Scientist: What is the starting design, and how does it sit?

Colleague: It is a nanobody against single-stranded DNA-binding protein from Pseudomonadota. Structures here are computed, and every verdict on binding is a prediction from a modelled interface.

Scientist: These are the sequences, numbered sequentially rather than by antibody convention.

Target: MALTSLIQVLKVNEKRSGSKDGRAWEMQDAECVLLNDDGEMEQVGVLQLPKALMGDAAPVPGIYMGAFALQAGMRDRRINAILTALTPYTRGKAGPAAGASAAPKV

Starting design: EVKLVESGGGLVQPGGSLRLSCAASGSISRFITIGWYRQTPGKQRDLVADIYRSGSIIYGDSVKGRFTISRDNTKNTVYLQMNSLKPEDTAVYYCYGAIRYEGNYWGQGTQVTVSS

In silico complex, binder last:
Amino acid sequence: MALTSLIQVLKVNEKRSGSKDGRAWEMQDAECVLLNDDGEMEQVGVLQLPKALMGDAAPVPGIYMGAFALQAGMRDRRINAILTALTPYTRGKAGPAAGASAAPKV
Amino acid sequence: EVKLVESGGGLVQPGGSLRLSCAASGSISRFITIGWYRQTPGKQRDLVADIYRSGSIIYGDSVKGRFTISRDNTKNTVYLQMNSLKPEDTAVYYCYGAIRYEGNYWGQGTQVTVSS
């Protein structure tokens, strides 16, 4: 079952990385607004970006359709919603004709 | 066609003030949100302020208390009053807006430079 919600990305925070027990880790999160179906602000929060959306692939600020997976925590078995993807709010309207925008955006 | 055009940028000394304007080519009431982001070289654009159709407002943490966003629906214009400016506020300021089912829109940007 796909869980989706309107997400406004406000700012992508600096990517963090390190090593623990000989294993490299990396994390990057984004300051976001959870929007209702009318596009009004419901809550401000922080979403951890999936690896595919870190670094140079990080989203520019804007409104997206966010996709979430439900996962249970390994230790506490709490079910959480984890961001898995961001897709453009509308691709047909924001998609450029060839060379249309000064700088292509997602 | 939706256009957002910024004005009011410039050079100002620390502690000074500027007011930015963003004129929309159509009715501003079409935007579910409209506001301002800023970008310094080598960094991504960051939130400065957004105002939603309902009137709810969000500010970036570094500008809260110093900057004020407002809108004038009759002039289809959004304003950013910037007070107590600091060198770290130096950036290109972009007007941003989103329209339901149409997507995200950005202006061309206006430079603000805070330097003694």

Colleague: The nanobody's framework lies against target Leu10 and Pro61, while its Tyr37, Asp50 and Tyr52 hydrogen-bond to target Gln8. CDR2 meets target Glu40 and Met41, and CDR3 reaches target Asp37, Gly62 and Ile63.

Scientist: Binder Ile32 packs against target Ile63, while binder Tyr52 bonds to target Gln8 and, with Ser56, touches target Met41. Is the target bound less tightly after I32P, Y52F and S56V?

Colleague: Yes, far less tightly by prediction, with no reliable pose. Proline may distort CDR1, and phenylalanine lacks tyrosine's bonding hydroxyl.

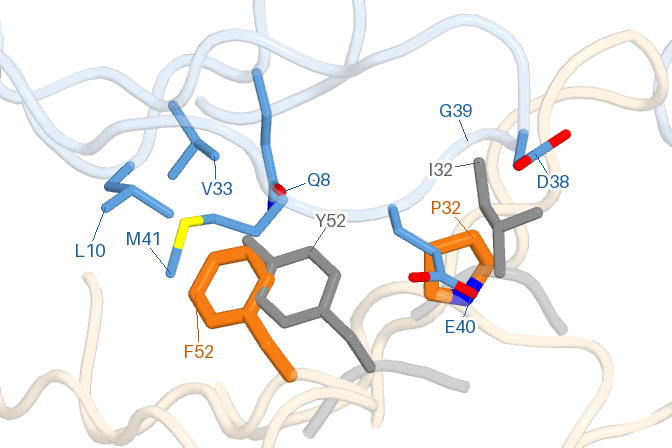
I32P and Y52F near target Gln8 and Met41, with old side chains gray, new ones orange and target residues blue. Dashes in these pictures mark polar contacts in a single prediction; only those that persist from model to model count as bonds in the text.

Scientist: Binder Ile57 has no steady contact; Arg100 bonds to target Asp37's backbone, and Asn104 to target Ile63's. Evaluate I57T, R100L and N104Q: better, worse or equivalent?

Colleague: A better predicted binder, and now the running best. Leu100 packs against target Asp38 and Tyr89, Gln104 bonds to the backbone of target Ile63 and Tyr89, and Thr57 grazes target Met41. Engaging that tyrosine may help, though the substitutions share the credit.

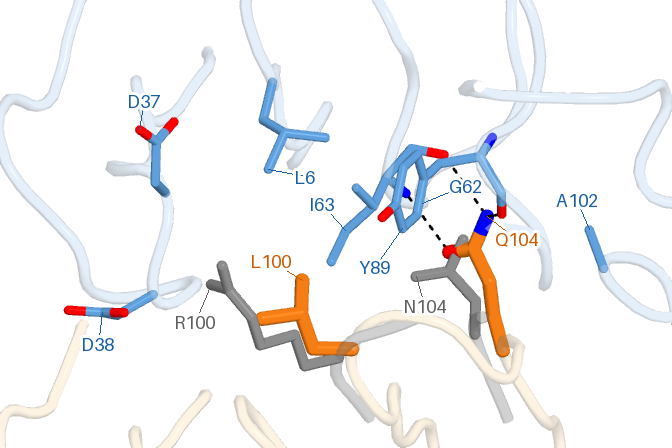
R100L and N104Q near target Asp38, Ile63 and Tyr89.

Scientist: Binder Asp50 bonds to target Gln8, Tyr101 brushes target Tyr89, and Glu102 pairs backbones with target Arg91. Do D50Q, Y101D and E102R bring stronger binding than the running best?

Colleague: No, predicted binding weakens. Asp101 bonds to target Tyr89, but the Gln8 and Arg91 bonds disappear, along with framework contacts to target Leu10 and Lys11. Those losses probably outweigh the gain.

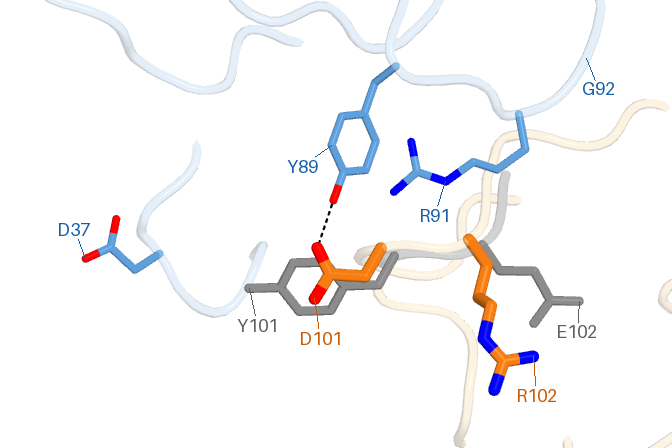
Y101D and E102R near target Tyr89 and Arg91.

Scientist: Binder Thr57, Ala98 and Gly103 graze target Met41, Ile63 and Arg91, respectively. Does T57P with A98W and G103K loosen binding?

Colleague: Yes, greatly in the model, which finds no dependable pose. Bulky residues may crowd CDR3, or proline may disrupt CDR2.

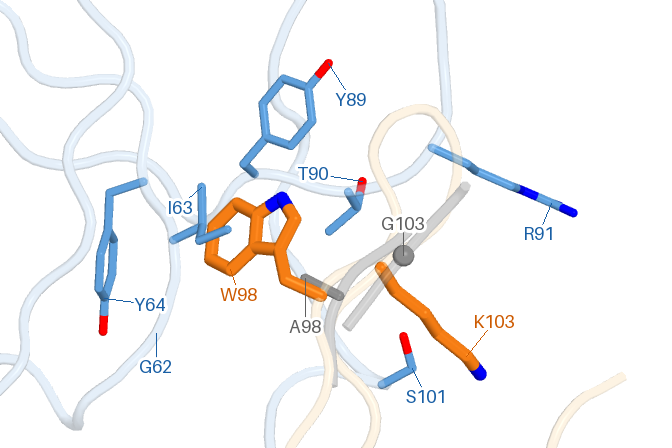
A98W and G103K laid onto the earlier pose, near target Ile63 and Arg91.

Scientist: Binder Tyr101, Glu102 and Gly103 all lie by target Arg91. How would you rate Y101V, E102N and G103Y?

Colleague: A far worse predicted binder, without a convincing pose. The turn may need glycine's flexibility, but that substitution isn't isolated.

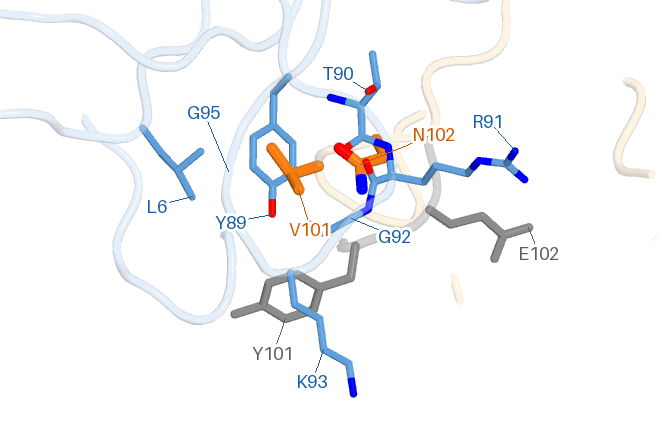
Y101V and E102N laid onto the earlier pose, near target Tyr89 and Arg91.

Scientist: Binder Tyr52 contacts target Gln8 and Met41, Ser56 skims that methionine, and Tyr101 skims target Arg91. Do Y52M, S56L and Y101F strengthen binding?

Colleague: No, it is expected to weaken. The pose shifts, with Met52 and Leu56 by target Glu42 and Phe101 against target Arg91. Binder Thr33 gains a bond to target Gln8, but Tyr37 and position 52 lose theirs, which may explain the decline.

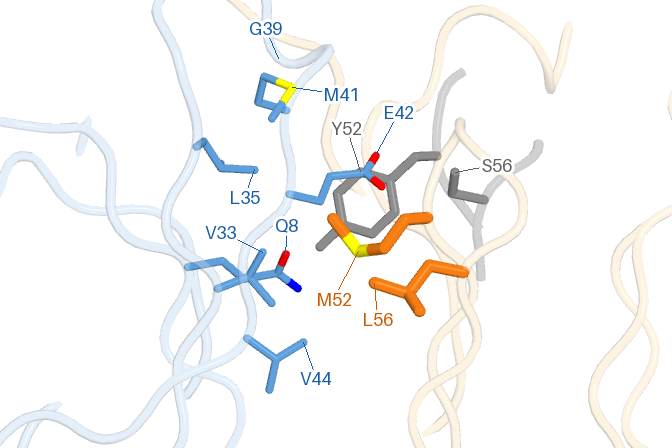
Y52M and S56L near target Gln8, Met41 and Glu42.

Scientist: Binder Ile58 rests on target Val44, and Tyr101 lightly touches target Tyr89. Is the hold weaker after I58D and Y101F?

Colleague: Yes, the predicted hold is much weaker and the pose uncertain. A charge against a hydrophobic patch is plausibly costly.

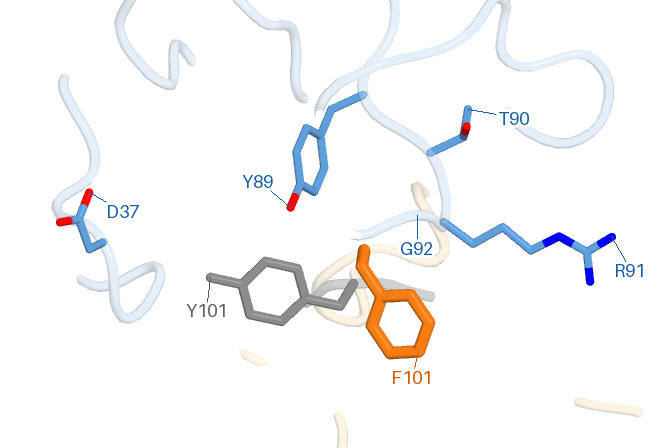
Y101F laid onto the earlier pose, near target Tyr89 and Arg91.

Scientist: Binder Thr33 grazes target Gln8 and Ile63, Ile58 meets target Val44, and Leu100 meets target Asp38 and Tyr89. What is the verdict on T33H, I58L and L100S?

Colleague: Far worse by prediction, with no trustworthy pose. Serine may surrender leucine's packing, and histidine may crowd the interface.

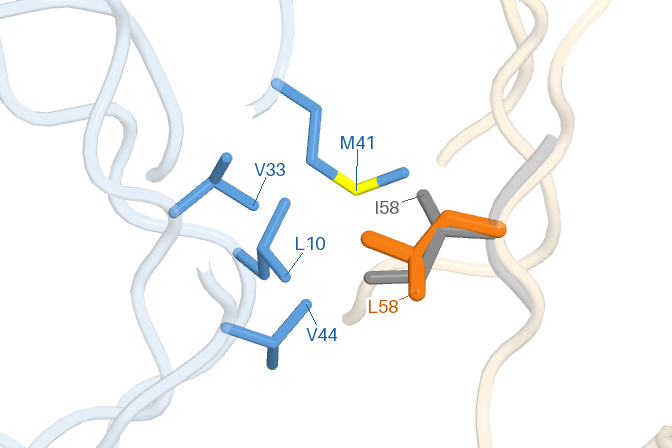
I58L laid onto the earlier pose, near target Leu10, Met41 and Val44.

Scientist: Binder Asp50 bonds to target Gln8, and Arg53 brushes target Glu40. Do D50H and R53K improve on the running best?

Colleague: No, modelled binding weakens. His50 and Lys53 keep those contacts, but binder Tyr37 loses target Gln8 and Leu10. The larger histidine may displace it.

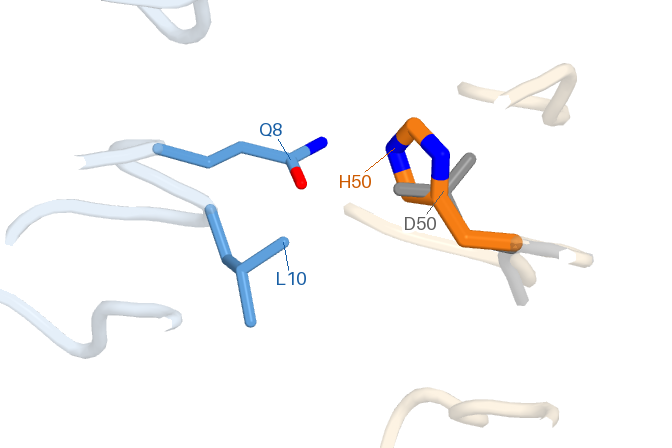
D50H near target Gln8 and Leu10.

Scientist: Binder Ile32 sits against target Gly39, while Asp50 and Glu102 bond to target Gln8 and Arg91. Is binding looser after I32W, D50M and E102D?

Colleague: Yes, it is predicted to be much looser. Trp32 adds packing on target Leu35 and Ile63, but both bonds go, as does binder Tyr37's to target Gln8. Extra bulk apparently cannot replace them.

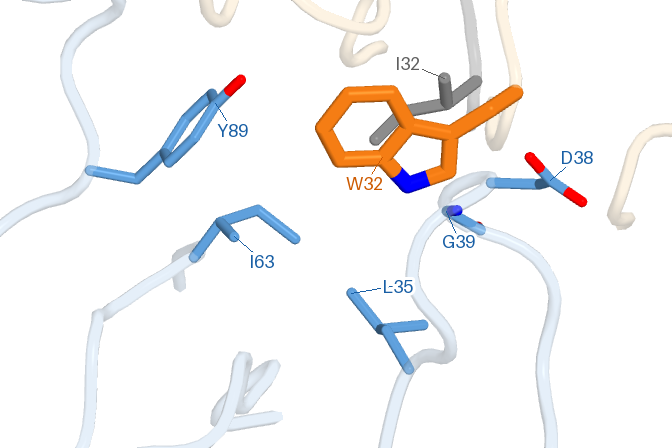
I32W near target Leu35, Gly39 and Ile63.

Scientist: Binder Phe31 has no steady contact, while Tyr96 and Gln104 bond to target Ile63's backbone. Evaluate F31Y, Y96S and Q104N.

Colleague: A better predicted binder, which becomes the running best. Neither Tyr31 nor Ser96 holds the target, but Asn104 keeps the bond and packs on target Gly62, while binder Ala98 regains target Ile63. CDR3 may sit closer, though the cause is unclear.

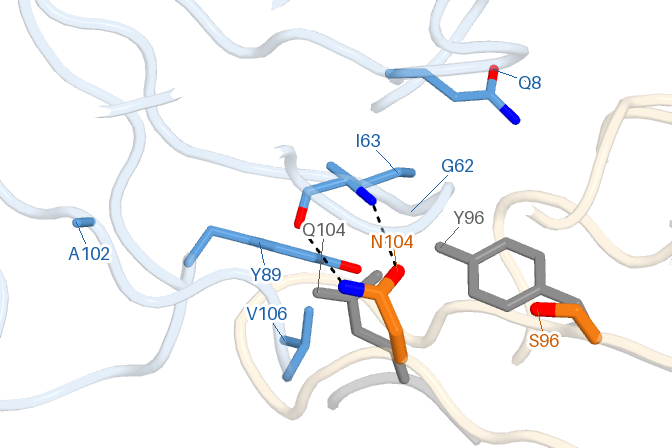
Y96S and Q104N near target Gly62 and Ile63.

Scientist: Binder Tyr52 bonds to target Gln8, and Ser54 to target Glu40. Do Y52F and S54R give stronger binding?

Colleague: No, computed binding weakens. Phe52 packs against target Leu35 and Met41, and Arg54 against target Glu40 without a salt bridge. The lost hydrogen bonds probably matter more.

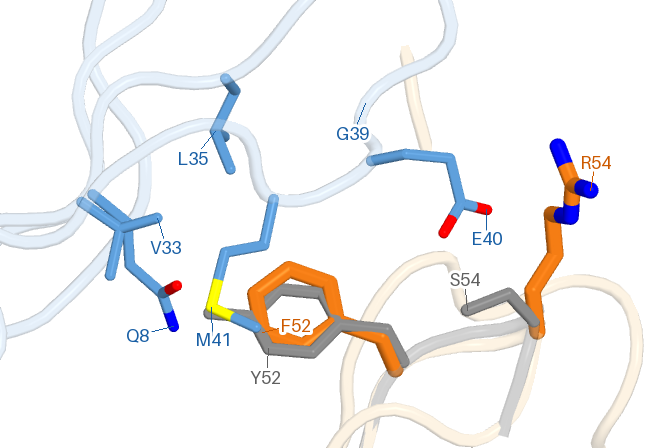
Y52F and S54R near target Gln8, Glu40 and Met41.

Scientist: Binder Tyr52 and Thr57 touch target Met41, and Leu100 lies on target Asp38. Is the target held less tightly after Y52I, T57A and L100I?

Colleague: Yes, far less in the prediction, with no settled pose. Isoleucine cannot supply Tyr52's bond to target Gln8, and its branching may fit poorly at 100.

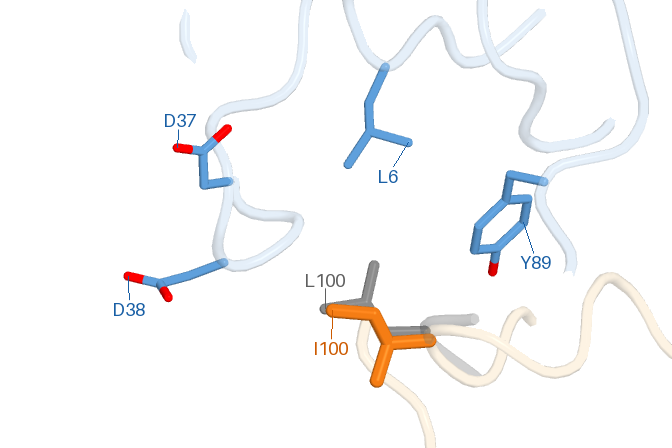
L100I laid onto the earlier pose, near target Asp38 and Tyr89.

Scientist: Binder Thr33 skims target Gln8, Ile58 skims target Met41, and Leu100 packs on target Asp38. Better, worse or equivalent with T33I, I58L and L100R?

Colleague: Worse, as modelled. Ile33 packs on target Gln8, Leu35 and Ile63, Leu58 on target Leu10 and Met41, and Arg100 bonds to target Asp37's backbone. Yet binder Tyr37 loses target Gln8 and Leu10, suggesting the framework is nudged away.

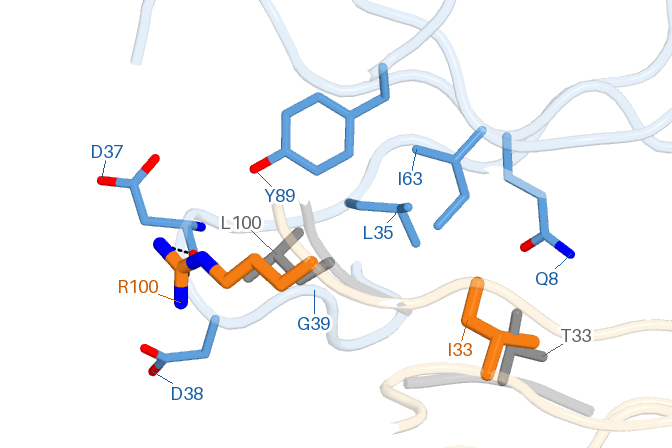
T33I and L100R near target Gln8, Asp37 and Ile63.

Scientist: Binder Tyr52 bonds to target Gln8, Leu100 meets target Asp38, and Asn104 bonds to target Ile63. Do Y52V, L100V and N104V tighten binding?

Colleague: No, predicted binding falls sharply, leaving no credible pose. Valine is short and its side chain cannot hydrogen-bond, which likely matters here.

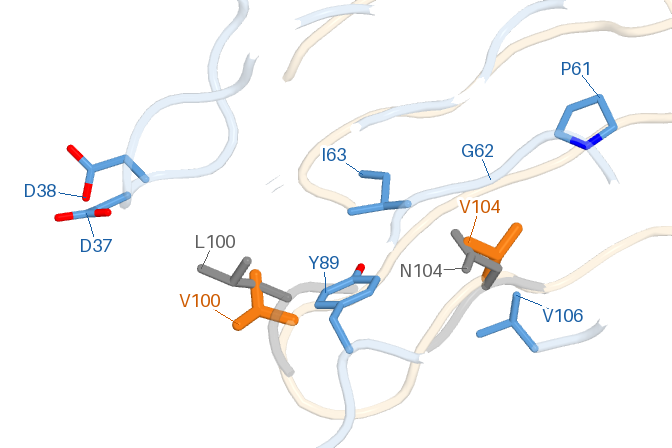
L100V and N104V laid onto the earlier pose, near target Asp38 and Ile63.

Scientist: Binder Asp50 and Asn104 bond to target Gln8 and Ile63, and Ile58 grazes target Val44. Does binding slacken with D50G, I58M and N104K?

Colleague: Yes, markedly by prediction, and the pose is unresolved. Removing both polar anchors together is a likely cause.

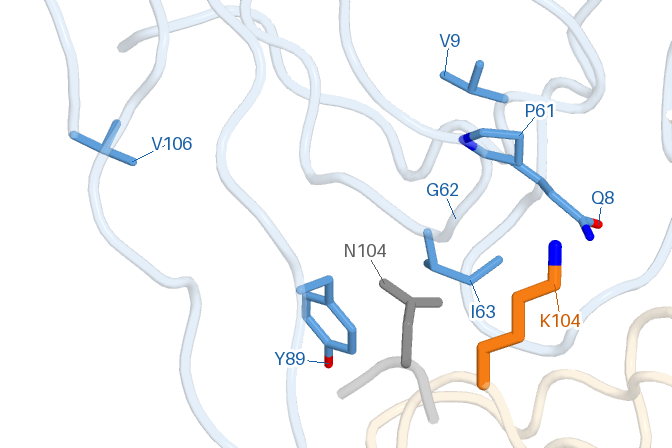
N104K near target Gly62 and Ile63.

Scientist: Binder Thr33 brushes target Gln8 and Ile63, and Ser96 has no steady partner. How do T33V and S96Y rate?

Colleague: A better predicted binder, carried forward as the running best. Val33 keeps the light contacts, Tyr96 packs on target Gly62, and binder Gly103 gains a backbone bond to target Tyr89. The ring may help alongside Asn104, although the earlier gain came with its removal.

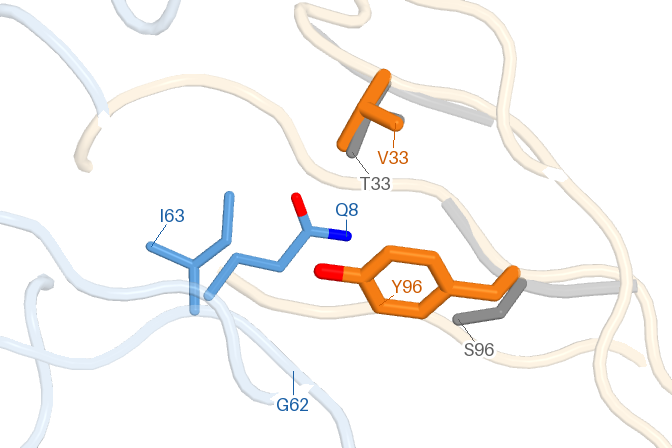
T33V and S96Y near target Gln8, Gly62 and Ile63.

Scientist: Binder Val33 grazes target Gln8, Asp50 bonds to it, and Ile99's backbone bonds to target Tyr89. Do V33Y, D50E and I99V bring stronger binding?

Colleague: No, expected binding weakens greatly, with no reliable pose. Larger side chains may overcrowd target Gln8.

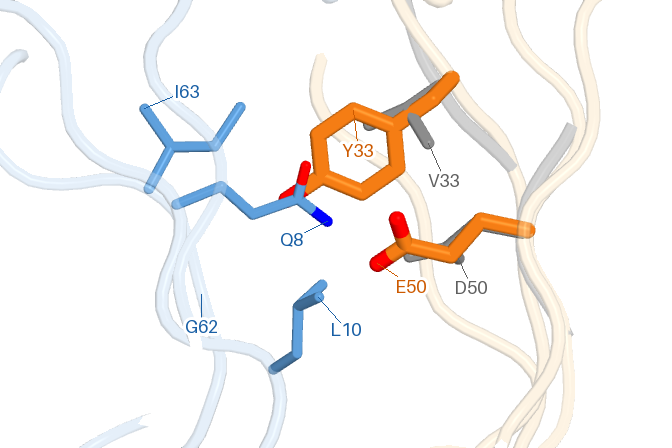
V33Y and D50E laid onto the earlier pose, near target Gln8 and Leu10.

Scientist: Which design is best overall?

Colleague: The one carrying F31Y, T33V, I57T and R100L, predicted to bind far better than the start, with a confidently modelled interface.

Final design: EVKLVESGGGLVQPGGSLRLSCAASGSISRYIVIGWYRQTPGKQRDLVADIYRSGSTIYGDSVKGRFTISRDNTKNTVYLQMNSLKPEDTAVYYCYGAILYEGNYWGQGTQVTVSS

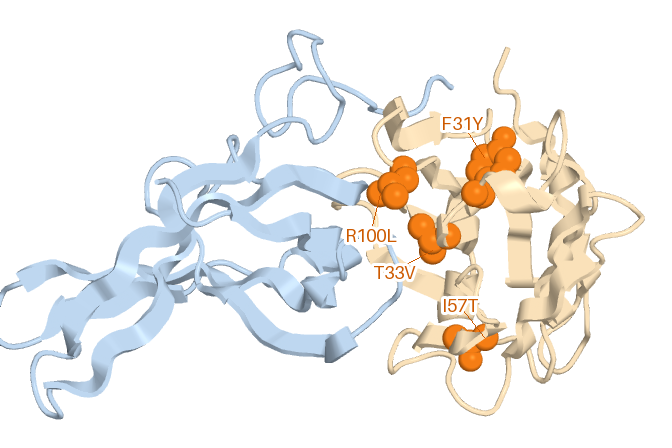
The final complex, with target pale blue, binder pale orange and side chains differing from the start as orange spheres.

Scientist: What does this target want from a binder?

Colleague: The predictions favor binder Tyr37, Asp50 and Tyr52 hydrogen-bonding to target Gln8, Leu47 pairing backbones with target Leu10, and small, polar Ser54 at target Glu40. They favor hydrophobic packing from binder Ile32 on target Ile63, Ile58 on target Met41 and Val44, and Trp106 on target Pro61. In CDR3, they favor Tyr96 on target Gly62, Leu100 on target Asp38, an amide at 104 for target Ile63's backbone, and backbone bonds to target Tyr89 and Arg91.

Since substitutions come in groups, individual preferences remain inferences. Still, the predictions argue against replacing binder Asp50 or Tyr52, adding bulk at 33, 98 or 103, and gaining packing at the cost of the bonds to target Gln8.